User: What surface does this minibinder cover?

Reply: A patch of strands and loops, rich in aromatic side chains, on a Bacillaceae VOC family protein. All structures and binding outcomes here are computed, not measured.

User: The target is: MRSITKEIGHDTSNKKLPYTHLPVTDLDKSVDFWIEHFDCVFGDDHQPETKTALLRVENGLWLFLYETDEMPRKATWKKGALRNSDDAQIFAATLNVKDPHHLYKRLKEHGVQFGEFREVWIGHAFDCFDPDGNKFNIWGGEWKEN

The starting binder is: MKKFSKIELYKIMLELLEELAEENGISSELIYANFNEISDEAYGLFKERIKEDDYSLEAVKKILREILKEFVEELQ

This is the structural model for those sequences.
């Protein structure tokens, strides 16, 4: 959920559920990852034969997982585009979470692949990777002044 | 001289990013996913390029748009 973007961004973008579409190679494995580490719940009656899953993260973000044999190429920023990072992978999504410190500790204890916990211009963030190497920005902050 | 606050600059950047994304056929979801990274870098570059004696909304938008265009092109 991104309340600060209500007047400029997200509030003007669409009238459907804001899904993040996530390609995965093994749907069951990816569903288990999200449920175990992020306490996701299914957003509908799950039917595994469709090779898709709709998951809801706390705070209202929706993940639409689809199984594919042809994983999209993971894009990276060109050299020099980010001053502090070379070859950084472009985020597939930002997950806005209420308590990023607790989640960071939990993921560390579970051995999930993640990056450095850092302060950003509002709040805190860290990188997280799913089993297929999709990169996520885990962000604990709100756009103030909304 | 009236300077925009950091929050005002970030709102301007988001508006410009959405315009650039539409022009280049890039989804809003991809903009939102990478906004913190893009805006952090763009803010730093903006502070280096803006002139205090040429500080207007037009100048701010022109500089920010030039910076943001390169990031948007990488999302294609």
């Amino acid at each position: 959920m991104r309340s600060i973007t209500k007047e400029i961004g997200h509030d003007t973008s669409n009238k459907k559920l804001p899904y993040t579409h996530l390609p995965v190679t093994d749907l069951d494995k990816s569903v288990d990852f999200w449920i175990e580490h992020f306490d996701c719940v299914f957003g509908d009656d799950h039917q595994p034969e469709t090779k898709t899953a709709l998951l809801r993260v706390e705070n209202g973000l929706w993940l639409f997982l689809y199984e594919t044999d042809e994983m999209p190429r993971k894009a990276t920023w060109k050299k020099g585009a980010l001053r502090n990072s070379d070859d950084a992978q472009i985020f597939a999504a930002t997950l806005n979470v209420k308590d990023p410190h607790h989640l960071y500790k939990r993921l560390k204890e579970h051995g999930v692949q993640f990056g450095e916990f850092r302060e950003v211009w509002i709040g805190h963030a860290f990188d997280c990777f799913d089993p297929d190497g999709n990169k996520f920005n885990i962000w604990g902050g709100e756009w103030k002044e909304n | 001289m009236k300077k925009f606050s950091k929050i005002e600059l970030y709102k301007i950047m988001l508006e410009l990013l959405e315009e650039l994304a539409e022009e280049n056929g890039i989804s809003s979801e991809l903009i939102y996913a990478n906004f913190n990274e893009i805006s952090d870098e763009a803010y730093g570059l903006f502070k280096e390029r803006i002139k205090e004696d040429d500080y207007s909304l037009e100048a701010v938008k022109k500089i920010l748009r030039e910076i943001l265009k390169e990031f948007v092109e990488e999302l294609q």

The first step swaps binder Ala33 to Ile and Glu48 to Gln. Ala33 touches target Ala93 and Thr94; Glu48 forms a salt bridge with target Arg83. Is binding tighter or weaker?

Reply: Apparently neither, by prediction, so the start remains the running best. Ile33 adds target Phe91 while Gln48 loses the bridge, possibly offsetting effects.

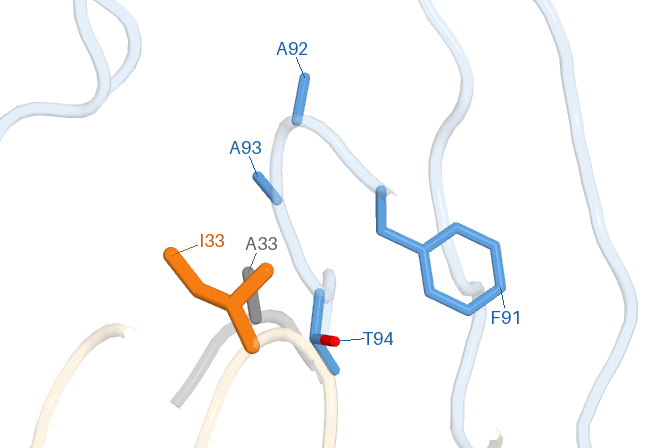
Ala33 to Ile near target Phe91 and Ala93, with the old side chain gray, the new orange and target residues blue. Throughout, dashed lines are the polar contacts of just the one model drawn; the text goes by what most predictions agree on, which may be fewer bonds.

User: Phe35 rests on target Trp143, and Ser39 has no steady partner. Are Phe35 to Val and Ser39 to Phe bad news?

Reply: No, the predicted news is neutral, and neither stays. Val35 lets go while Phe39 meets target Trp121, perhaps trading one aromatic contact for another.

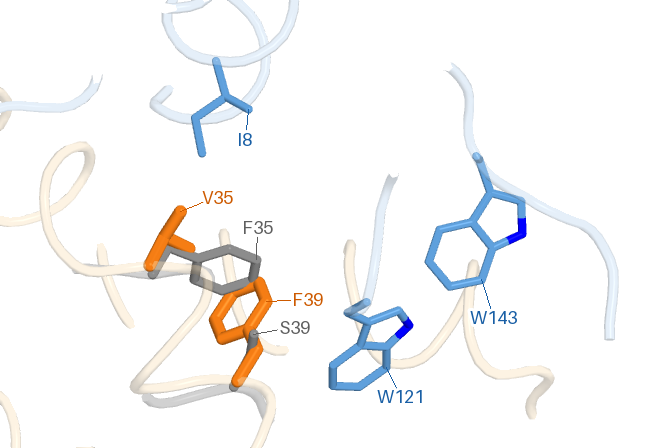
Phe35 to Val and Ser39 to Phe, with target Trp121 and Trp143.

User: Glu29 grazes target Pro18, Tyr19 and Thr20. Should I prioritize Glu29 to Ser?

Reply: No particular reason; predicted binding is unchanged. Serine makes no lasting contact, suggesting those touches matter little here. Glu29 stays.

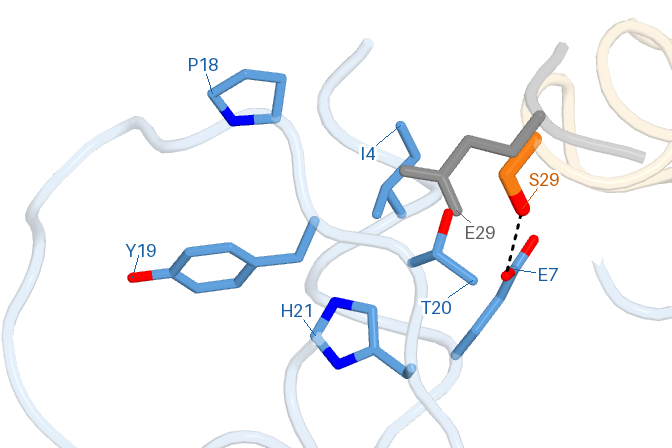
Glu29 to Ser, with target Pro18, Tyr19 and Thr20.

User: Ile7 has no steady partner. After Ile7 to Arg, is binding tighter or weaker?

Reply: Tighter, the model suggests, making this the running best. Arg7 lies against target Trp143 and pairs with Glu145, probably anchoring the first helix. The binder shifts, and its Lys6 hydrogen-bonds to target Trp121's backbone.

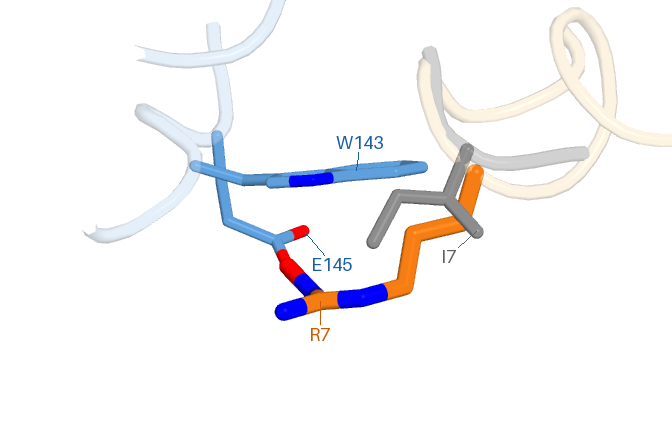
Ile7 to Arg, with target Trp143 and Glu145.

User: Glu48 pairs with target Arg83. Is Glu48 to Asp bad news?

Reply: Yes, predicted binding suffers badly, so Glu48 stays. Asp48 keeps the bridge, but the binder moves and Arg7 loses its own. The shorter acid may pull the binder out of position.

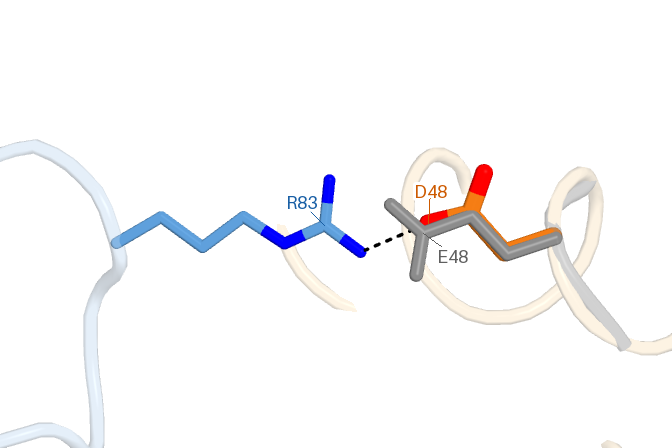
Glu48 to Asp, with target Arg83.

User: Arg7 holds target Trp143 and Glu145; Tyr43 leans on target Trp121. Should I prioritize Arg7 to Lys with Tyr43 to Glu?

Reply: No, deprioritize them; predicted binding falls sharply. Lys7 loses its partners despite keeping the charge, while Glu43 hydrogen-bonds to Trp121. Arginine's reach may matter, though either swap could be responsible.

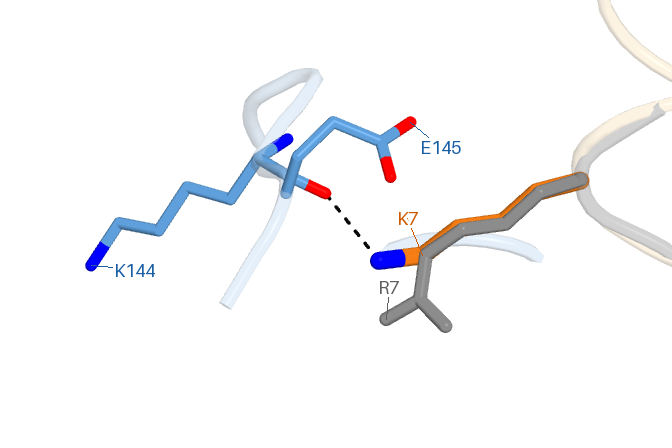
Arg7 to Lys, with target Lys144 and Glu145.

User: Ser39 now hydrogen-bonds to target Trp121, and Leu45 touches target Arg83. What do Ser39 to Val and Leu45 to Arg do?

Reply: Modelled binding looks unchanged, so neither is kept. Val39 retains only packing. Arg45 bonds to target Ala81's backbone, but repulsion from Arg83 may cancel that gain.

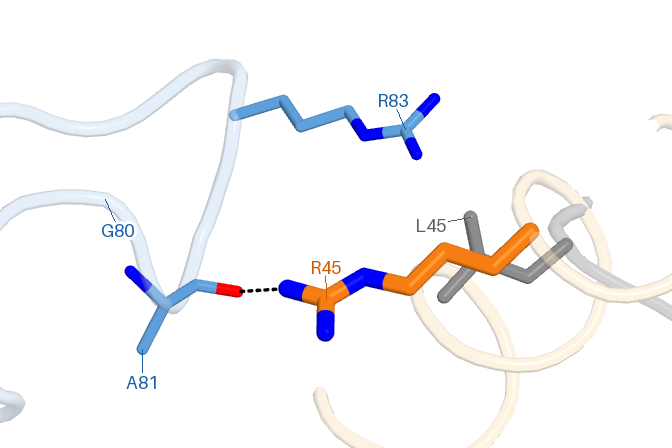
Leu45 to Arg, with target Ala81 and Arg83.

User: Gly44 just brushes target Arg83. Is Gly44 to His bad news?

Reply: Yes, predicted binding suffers, and Gly44 stays. His44 presses against Arg83, but binder Lys6 and Arg7 lose contacts, perhaps because the bulk displaces the binder.

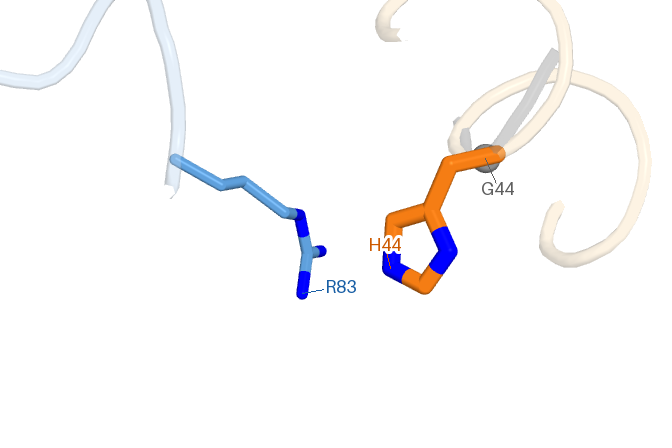
Gly44 to His, with target Arg83.

User: Met13 sits against target Trp121. Should I prioritize Met13 to Ile?

Reply: No, deprioritize it; binding is expected to fall. The shorter, branched isoleucine hardly reaches the ring, which likely suits flexible methionine better.

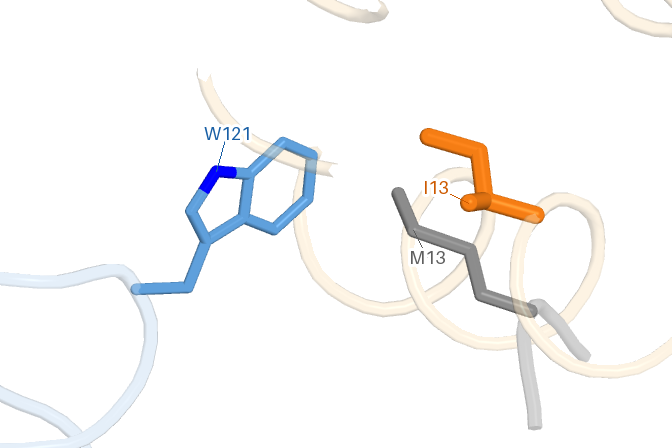
Met13 to Ile, with target Trp121.

User: Leu30 skims target Ile90 and Phe91; Phe71 contacts target Trp77 and Leu82. After Leu30 to Phe and Phe71 to Leu, is binding tighter or weaker?

Reply: Tighter in the predictions, so both join the running best. Phe30 settles against target Trp77 and Ile90 as Leu71 recedes. An aromatic ring may fit better from position 30, but neither swap is tested alone.

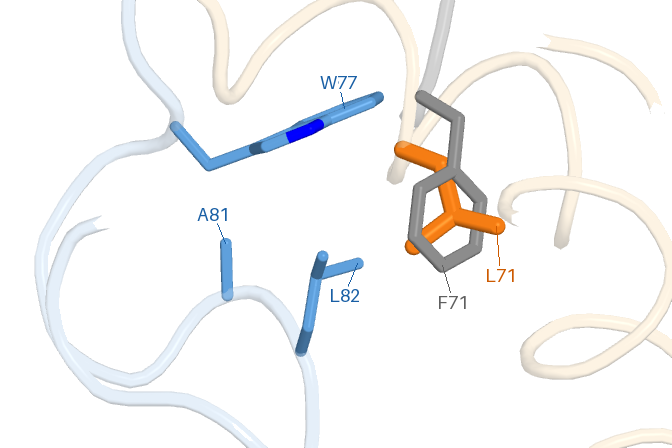
Phe71 to Leu, with target Trp77, Ala81 and Leu82.

User: Leu75 touches target Trp77. Is Leu75 to Met bad news?

Reply: Yes, modelled binding weakens, so Leu75 stays. Met75 adds target Ile90, while binder Ala33 loses target Ala92. These contacts don't clearly explain the drop.

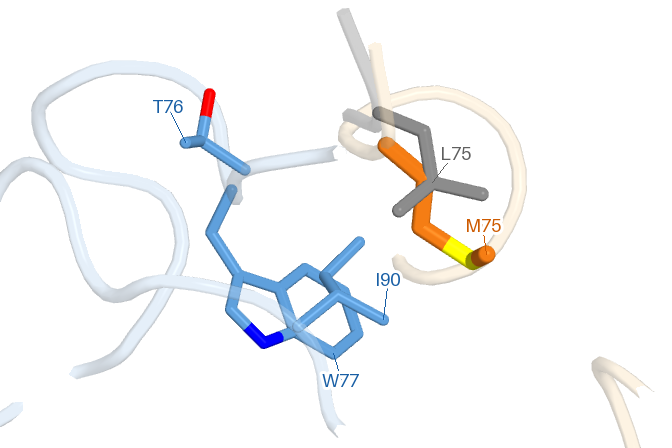
Leu75 to Met, with target Trp77 and Ile90.

User: Ala33 now nestles against target Ala92 and Ala93, its backbone bonded to Thr94. Should I prioritize Ala33 to Ile alone?

Reply: No; predicted binding plunges, and no reliable bound arrangement emerges. The swap was tolerated alongside Gln48 in the starting design, so the present fit may leave less room. Ala33 stays.

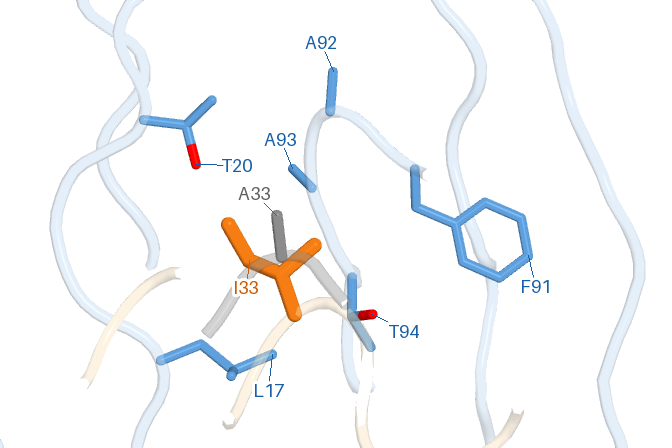
Ala33 to Ile, with target Ala92, Ala93 and Thr94.

User: Ser5 lightly touches target Glu145. What does Ser5 to Gly do to binding?

Reply: Apparently nothing, by prediction, and Ser5 stays. Glycine only grazes target Glu145 and Asn146, so this position seems peripheral.

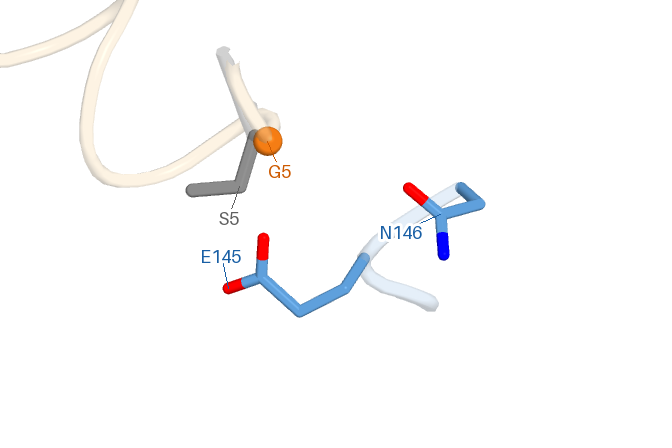
Ser5 to Gly, with target Glu145 and Asn146.

User: Glu37 hydrogen-bonds to target Trp77 and touches Leu82 and Phe91; Ser39 bonds to target Trp121. Are Glu37 to Ile and Ser39 to Tyr bad news?

Reply: Yes, predicted binding suffers, so both are dropped. Ile37 keeps only Phe91, and Tyr39 lies on target Trp121 and Ile122. Losing the hydrogen bonds may hurt, though Ser39's seemed dispensable earlier.

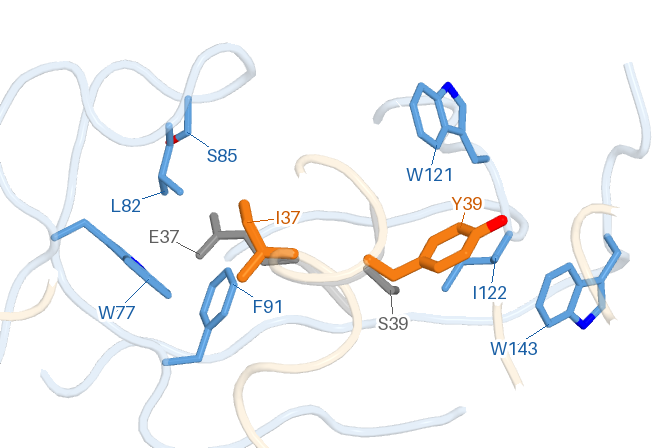
Glu37 to Ile and Ser39 to Tyr, with target Trp77, Phe91 and Trp121.

User: Asn36 touches target Ile122 and Trp139 and hydrogen-bonds to Asn137. Glu74 touches target Ala81 and bonds backbone to backbone with Lys78. Should I prioritize Asn36 to Ile with Glu74 to Ala?

Reply: Yes; predicted binding rises, and this becomes the running best. Ile36 keeps Trp139, and Ala74 keeps the backbone bond. A nonpolar side chain may suit Trp139 better, but the credit can't be divided.

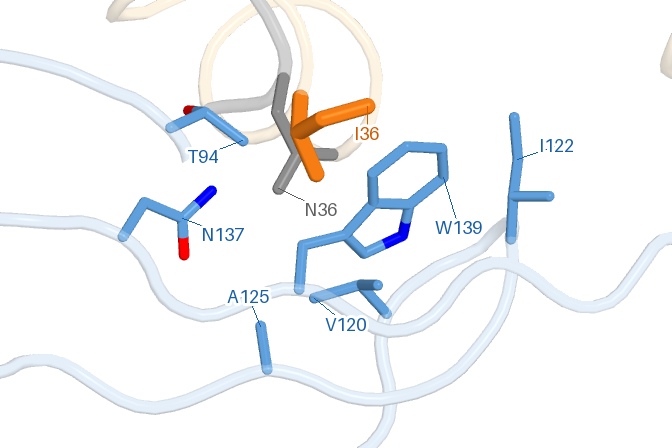
Asn36 to Ile, with target Ile122, Asn137 and Trp139.

User: Ser27 has no steady partner. After Ser27 to Trp, is binding tighter or weaker?

Reply: Much weaker, the model suggests, so Ser27 stays. Trp27 reaches target Ala75, and the added contacts don't explain the loss. The bulky ring might strain the binder's loop.

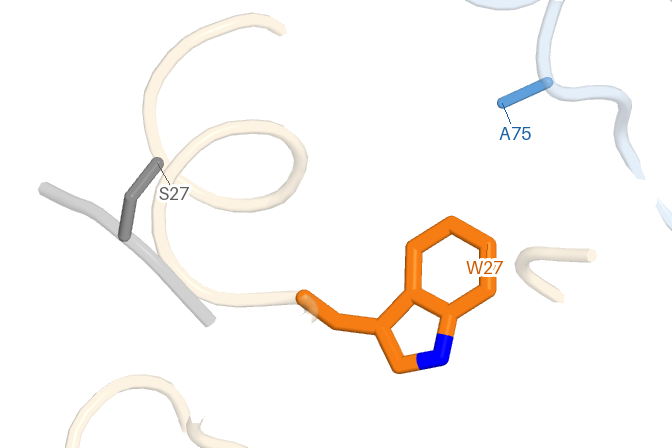
Ser27 to Trp, with target Ala75.

User: Asp40 touches target Val120 and Trp121, bonding to the latter's backbone. Is Asp40 to Glu bad news?

Reply: No, good news: predicted binding rises, and Glu40 joins the running best. It keeps those contacts, while binder Tyr10 gains target Ile4 and binder Glu41 bonds to target Asn84. The extra length may let the binder settle better.

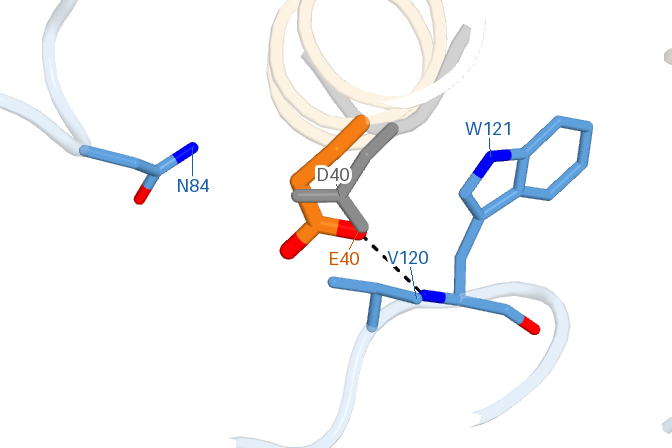
Asp40 to Glu, with target Val120 and Trp121.

User: Lys11 brushes target Glu7. Should I prioritize Lys11 to Val?

Reply: No, deprioritize it; predicted binding falls. Val11 touches target Ile4, but binder Tyr10, Glu37 and Glu41 lose hydrogen bonds. Valine's poor fit in helices may contribute.

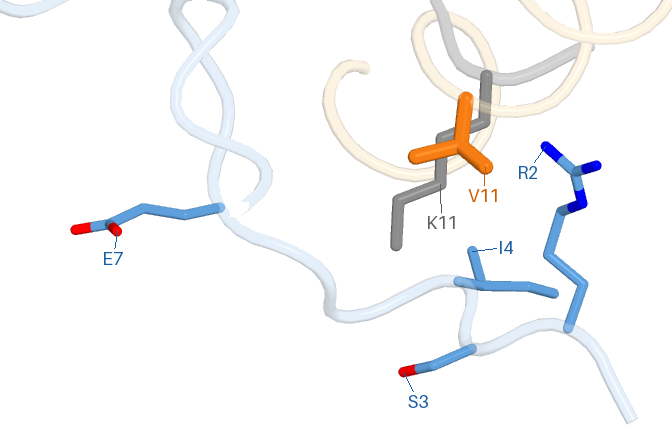
Lys11 to Val, with target Ile4 and Glu7.

User: Which design comes out best?

Reply: The one carrying Arg7, Phe30, Ile36, Glu40, Leu71 and Ala74, predicted to bind far better than the start: MKKFSKRELYKIMLELLEELAEENGISSEFIYANFIEISEEAYGLFKERIKEDDYSLEAVKKILREILKELVEALQ

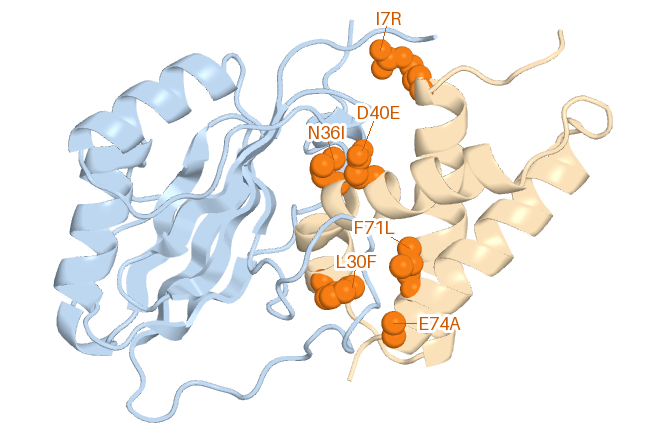
The final complex, with the target pale blue, the binder pale orange and changed side chains as orange spheres.

User: What does this target want from a binder?

Reply: The predictions favor nonpolar cover for its tryptophans: binder Tyr10, Met13 and Tyr43 on target Trp121, Phe30, Ile38 and Leu75 on Trp77, and Ile36 on Trp139. Phe30 and Ile36 each arrive with another swap, so their individual value is uncertain.

They also favor long charged side chains: binder Arg7 for target Glu145, Glu48 for Arg83, Glu40 for Trp121's backbone and probably Glu37 for Trp77.

In this design, they favor keeping binder positions 27, 33 and 44 small, and avoiding aspartate at 48, methionine at 75 and branched replacements at 11 and 13. An added contact often accompanies weaker predicted binding, so judge each swap by the whole interface.